The starting design is a 67-residue minibinder of three helices, set against the MepB protein from Bacilli.

Target sequence: MTKHLQNMQSLDLVKELLQVNHSNTSIEIKTEPWNADYEAFRCELNGQTYMSRRAHKTPKKRGYFFAMWCKDDDNNNRPYQDAEFPMFLVVNVIDGQRFGQFVFPREVLVKQHIISTTSHKGKMALRVYPTWEEDLNPSAAKTQHWQDKYFTNLTIE

Starting binder: DDEVREVLFALAMLERNPGAPDSVRAFARRAIRELQRMYRRGASDEEIRDFVRAVKQEIKRRIDREQ

In silico complex, binder last:
């Protein structure tokens, strides 16, 4: 069906491991077709709600990119709003043998103006910089610095 | 392989999940590090597969204990 379901086996394994313990938590994987190029889905795990993305390397630029937008009532693209956003944003990065995962709490996304509030408009896309990205321009280096707190390097070499 | 990658992502999510018991989160962190070490040492596919199975079993055991 979609690449997206094939690449989600780890979430199914974690759900299986955690659900065996008589949890009342319902686990659903809910796809988001408008962001499918970035393996977009939502899930719940141990009472925590997630939005998930896989970021892609882009030519000519450092870091990895993904889209994160939805439709308003007039069918126009808009950023996600705080009130509708899950508790965490997970961003997976796969680049050969380099693996990494960011887990951003919602309040960080608010602080960094990534999702909208009544006082500011969020963003339609995000670029992430795993710690293995070197020689970054000053703006990208500043972004990498705050993102690093939420990053786990999973590289196997 | 794809399974090891998916297990690493799941463990990393679990490590940062505030709803999971502390003993489970600590184990997830250690399991990630051990998998990475096994790859650096050139562990066989069989050794890695056996370790992944043991990780899944231990996570289940710790979660059962916290219930």
């Amino acid at each position: 069906m979609t690449k997206h379901l094939q690449n989600m086996q780890s979430l199914d394994l974690v759900k299986e491991l955690l659900q065996v313990n008589h949890s009342n938590t319902s686990i659903e994987i809910k796809t988001e077709p408008w962001n499918a190029d970035y393996e977009a889905f939502r899930c719940e795990l141990n009472g925590q709600t997630y939005m998930s993305r896989r970021a892609h390397k882009t030519p000519k630029k450092r870091g990895y990119f993904f889209a994160m937008w939805c439709k308003d009532d007039d069918n126009n693209n808009r950023p996600y709003q705080d009130a509708e956003f899950p508790m965490f944003l997970v961003v997976n990065v796969i680049d050969g043998q380099r693996f990494g995962q960011f887990v951003f709490p919602r309040e960080v996304l608010v602080k960094q103006h990534i999702i909208s509030t009544t006082s500011h408009k969020g963003k339609m896309a995000l670029r992430v910089y795993p710690t293995w990205e070197e020689d970054l321009n000053p703006s990208a280096a500043k972004t990498q610095h705050w993102q690093d707190k939420y990053f786990t390097n999973l590289t196997i070499e | 392989d794809d399974e090891v990658r998916e297990v690493l992502f799941a463990l990393a999510m679990l490590e940062r999940n505030p709803g999971a018991p502390d003993s489970v989160r600590a184990f997830a962190r250690r399991a990630i590090r051990e998998l990475q070490r096994m790859y650096r040492r050139g562990a066989s596919d069989e050794e890695i597969r056996d370790f992944v199975r043991a990780v899944k079993q231990e996570i289940k055991r710790r979660i059962d204990r916290e219930q």

Helix 1 makes most of the interface. Binder F9 lies against target N92, I94, F99, Q101 and L154, and binder M13 against target L11, L45, Y50 and V90. At the end of this helix, R16 and the loop residue N17 form hydrogen bonds to the target. Helix 2 meets the target's C-terminal tail, while helix 3 rests on its N-terminal helix. Every structure here is predicted, and every effect on binding comes from a model's assessment of the interface, with nothing measured. The starting design is the first running best, and each mutant is built on and compared with the running best of the moment.

The first mutant, Y39→N in helix 2, ranks far lower. Both side chains touch target I156, but asparagine is small and polar, and probably covers this hydrophobic residue less well than an aromatic ring. Nearby, binder Q36 trades its hydrogen bond to the backbone of target N153 for one to L154, and binder A12 loses target T152.

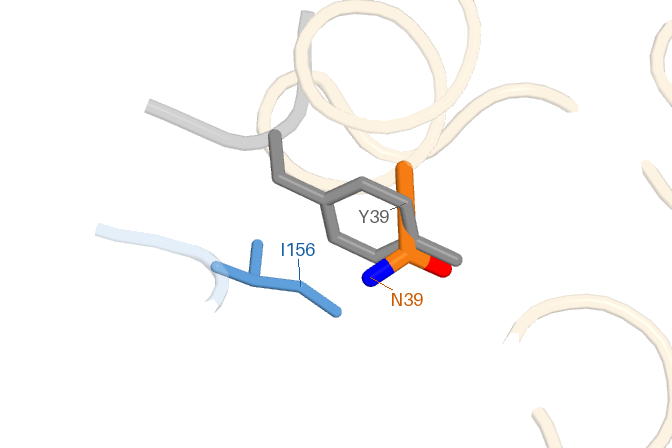
Y39→N beside target I156, with the old side chain in gray, the new one in orange and the target in blue. These views use one predicted model apiece and draw its polar contacts as dashes; the text follows the consensus of the predictions, so the two can differ.

Combining N17→I with Q36→E is predicted to destabilize the complex severely. Binder N17 normally hydrogen-bonds to target Y50 and the backbone of L45, which an isoleucine side chain cannot do. Binder Q36 bonds to the tail's backbone, and glutamate lacks its amide donor. The mutant cannot be placed reliably, so either loss, or both, could be responsible.

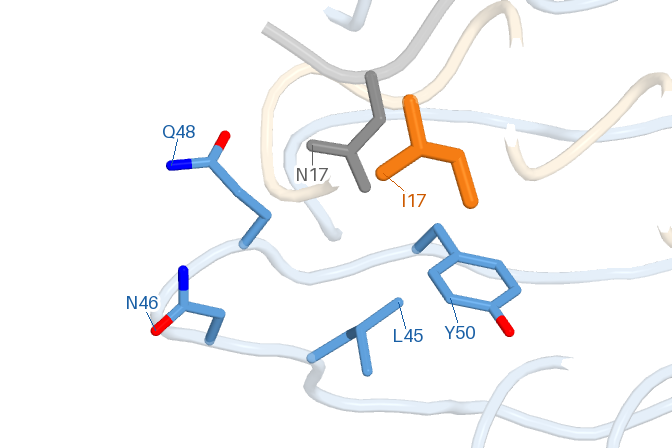
N17→I with target L45, N46, Q48 and Y50.

With F9→H and Q36→L, predicted affinity decreases sharply. Histidine brings a smaller, more polar ring to the largely hydrophobic patch around target I94, F99 and L154, while leucine cannot keep the side-chain hydrogen bonds of binder Q36. Again the binding mode is uncertain, and the two effects cannot be separated.

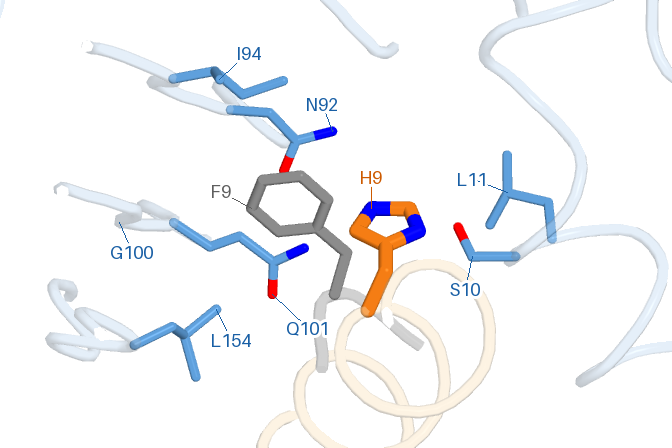
F9→H laid onto the earlier pose, among target S10, L11, N92, I94, G100, Q101 and L154.

The pair R16→E and R40→M ranks far lower. Binder R16 lies along target V103 and Y150 and hydrogen-bonds to T152 and the backbone of K149 and F151, whereas binder R40 only grazes target E157. No dependable pose emerges. Position 16 has more to lose, although this pair alone cannot establish it as the cause.

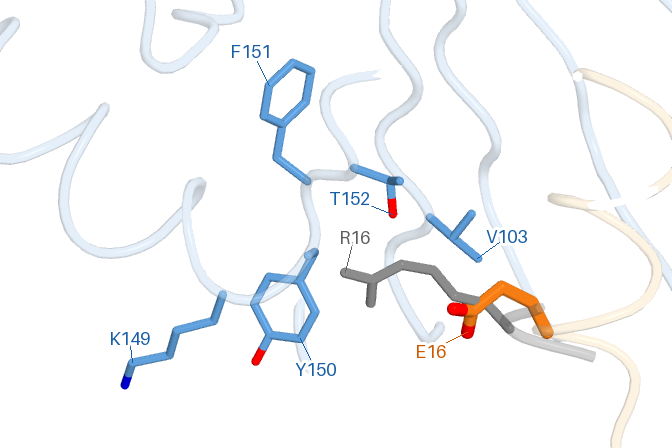
R16→E with target V103, K149, Y150, F151 and T152.

When R5→K is joined by A20→M, the modelled interface deteriorates. In helix 1, lysine keeps target F99 but loses I94, perhaps because it lacks arginine's broad, flat end. In the loop, where alanine only brushes target N46, methionine packs against L45 and N46. Binder I59 also loses target L17. Added contact in one place evidently does not ensure a better whole.

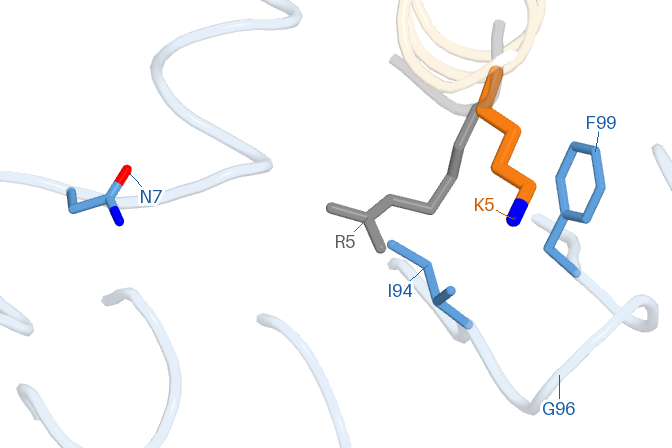
R5→K with target N7, I94, G96 and F99.

On its own, R16→E is predicted to be strongly deleterious. The binder again has no reliable placement, so this replacement suffices without R40→M. Backbone carbonyls, the likely partners of arginine at target K149 and F151, need hydrogen-bond donors. Glutamate offers them only acceptors and a negative charge.

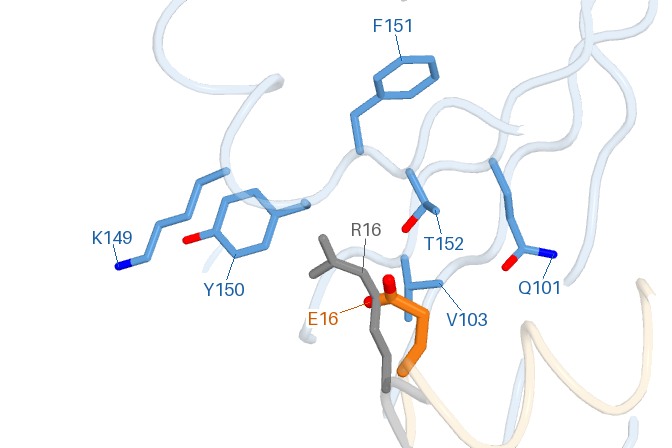
R16→E laid onto the earlier pose, near target Q101, V103, K149, Y150, F151 and T152.

The mutant R16→N ranks far lower. Asparagine still touches target V103, but the packing on Y150 and the hydrogen bonds to K149, F151 and T152 disappear. Since asparagine is uncharged and can donate hydrogen bonds, avoiding a negative charge is not enough. The site appears to need arginine's reach as well.

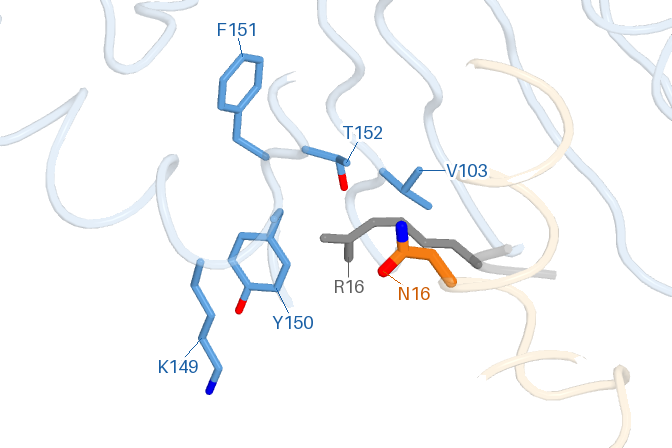
R16→N with target V103, K149, Y150, F151 and T152.

The replacement E6→G in helix 1 is predicted to stabilize the complex. Glutamate packs on target S10 and hydrogen-bonds to its backbone; glycine gives this up and only skims target L13 and E16. The pose shifts, bringing binder F9 onto target L13 and binder A10 onto target L17, while contacts with target V14 and L18 are lost and binder R5 leaves I94.

Glycine is usually costly in a helix, and the shift also puts binder E3 near the like charge of target E16. One possible reading is that removing the side chain lets the helix settle into a better overall fit. This mutant becomes the running best, and G6 is carried forward.

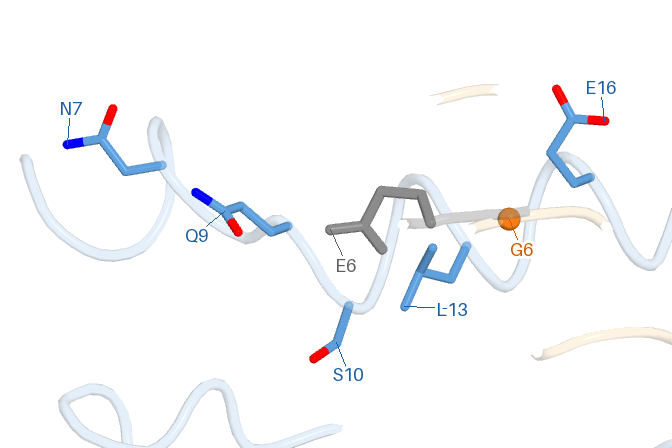
E6→G with target N7, Q9, S10, L13 and E16.

Predicted affinity decreases with G19→Q, in the loop after helix 1. Glycine lies at the margin of target N46 and Q48. Glutamine packs on Q48, but binder N17 loses both its packing and its hydrogen bond to target L45, and binder L14 loses target N21. Glycine may permit a loop shape that positions N17 well.

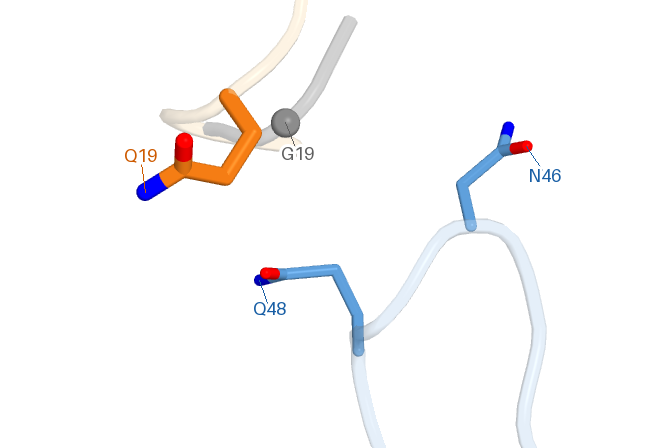
G19→Q beside target N46 and Q48.

At the binder's C-terminus, Q67→H is predicted to be neutral. In the shifted pose, glutamine hydrogen-bonds to target S23, whereas histidine makes no lasting contact. A bond at a flexible chain end, competing with water, probably contributes little. The running best keeps Q67.

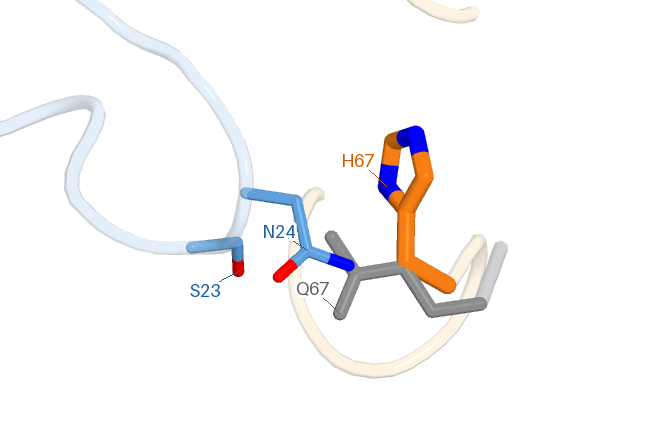
Q67→H near target S23 and N24.

The modelled interface deteriorates with D64→Y in helix 3. Aspartate has only a glancing contact with target S23, and tyrosine finds no stable partner. Farther away, binder F9 exchanges target L13 for S10, and binder M13 loses target L17. The local contacts do not explain the result, though helix 1 seems to sit differently.

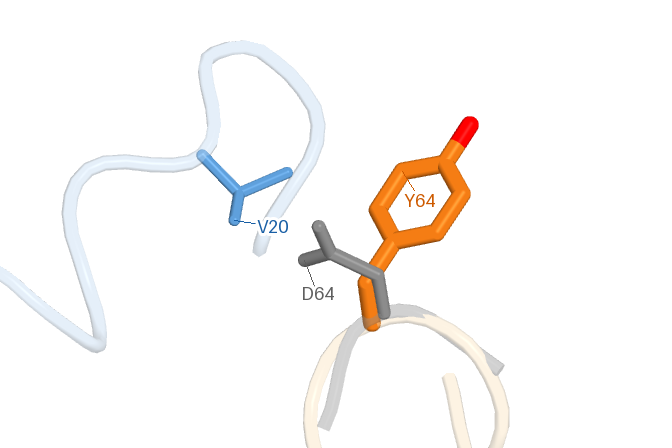
D64→Y near target V20, with the old binder laid onto the new pose.

Together, R16→F and Q67→Y are predicted to destabilize the complex greatly. Phenylalanine keeps target V103 but none of arginine's hydrogen bonds, and binder N17 loses its bond to target L45. Tyrosine swaps the bond to target S23 for packing on N21. The earlier single replacements make position 16 the likelier cause, although neither of these changes is tested alone.

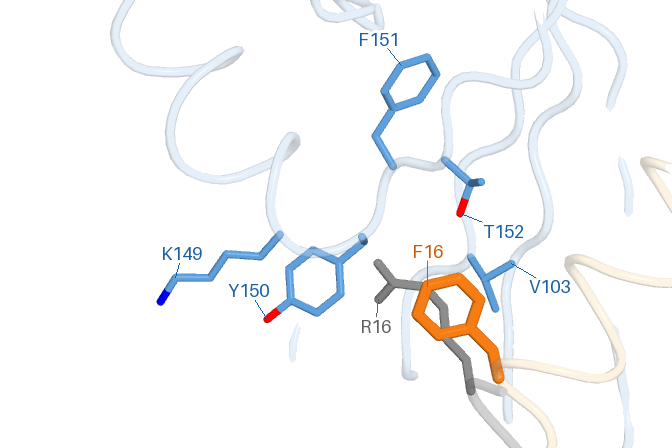
R16→F with target V103, K149, Y150, F151 and T152.

The mutant I59→K, in helix 3, ranks lower. Isoleucine packs on target V20, while lysine makes only faint contact with target E16 and L17 and forms no salt bridge. Binder L14, N17 and Q67 lose contacts too. A charged, flexible side chain is presumably a poor substitute for a nonpolar one at this spot.

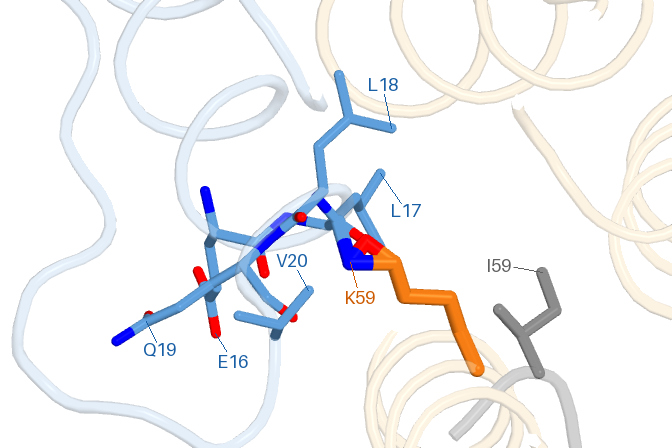
I59→K with target E16, L17, L18, Q19 and V20.

Introducing A10→K and I63→K together is predicted to be highly deleterious. In the running best, binder A10 faces target L17 and V20, and binder I63 rests on target N21. The mutant yields no trustworthy pose. Burying lysine against the nonpolar face of this target helix would be costly, but the effect cannot be assigned to one position.

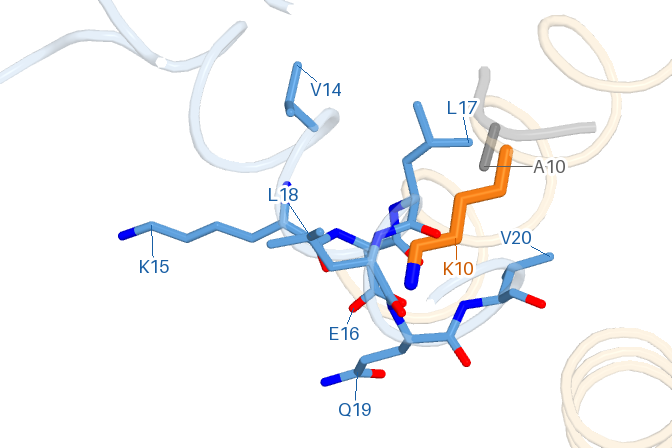
A10→K laid onto the earlier pose, along target V14 through V20.

With A12→L and Y39→R, the modelled interface deteriorates markedly. Leucine touches target Q101 and T152 in place of alanine's partner L154, and arginine retains the tyrosine's contact with target I156. Meanwhile binder R16 loses its hydrogen bonds to the backbone of target K149 and F151. Extra bulk one helical turn away may displace R16, though the loss of the ring at 39 could also contribute.

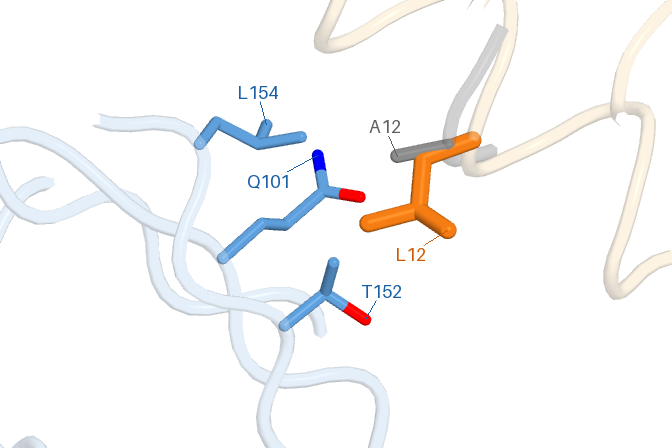
A12→L with target Q101, T152 and L154.

For A10→L with I63→L, predicted affinity increases. Binder L10 packs on target E16 and V20, where alanine touched L17 and V20. Binder L63 gives up target N21 and lies only loosely near V20, H22 and N46. Elsewhere, binder R5 regains target I94 and forms a salt bridge with target D12, which binder D2 also touches; binder L14, N17 and I59 lose some packing.

Leucines thus suit this pair of positions far better than lysines, plausibly because the facing surface is largely nonpolar. Neither replacement can take the credit alone, and both enter the running best.

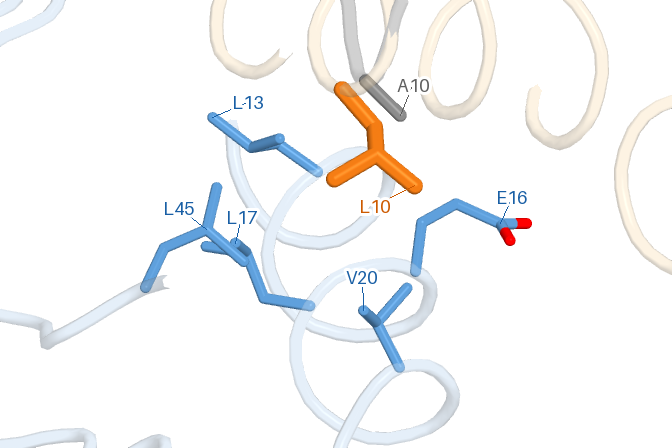
A10→L with target L13, E16, L17, V20 and L45.

The best design overall carries E6→G, A10→L and I63→L. It ranks higher than the start, and its interface is predicted with confidence.

Final binder: DDEVRGVLFLLAMLERNPGAPDSVRAFARRAIRELQRMYRRGASDEEIRDFVRAVKQEIKRRLDREQ

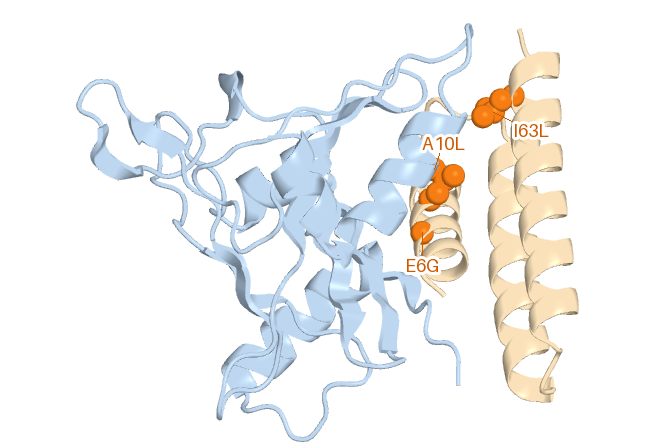
The final complex, with the target in pale blue, the binder in pale orange and side chains that differ from the start as orange spheres.

For this target, the predictions favor a hydrophobic face on helix 1 bordered by well-placed hydrogen bonds. Binder F9 covers the patch around target I94, F99 and L154, and binder M13 meets target L13, L45, Y50 and V90, although neither is tested alone. The clearest preference is for arginine at binder position 16, a long donor that reaches target K149, F151 and T152. Binder N17 and Q36 supply further hydrogen bonds through their amides, and an aromatic residue at 39 appears to suit target I156.

Toward the target's N-terminal helix, the predictions favor glycine over glutamate at binder position 6, leucines at 10 and 63 as a pair, and isoleucine over lysine at 59. In the final model, binder R5 and K56 also form salt bridges with target D12 and E16. Position 67 tolerates histidine. The changes to avoid, on this computed evidence, are shortening R16 or reversing its charge, placing lysines against target L17 and V20, introducing tyrosine at 64, and adding bulk at 19, or possibly 12, where it can disturb neighbouring hydrogen bonds.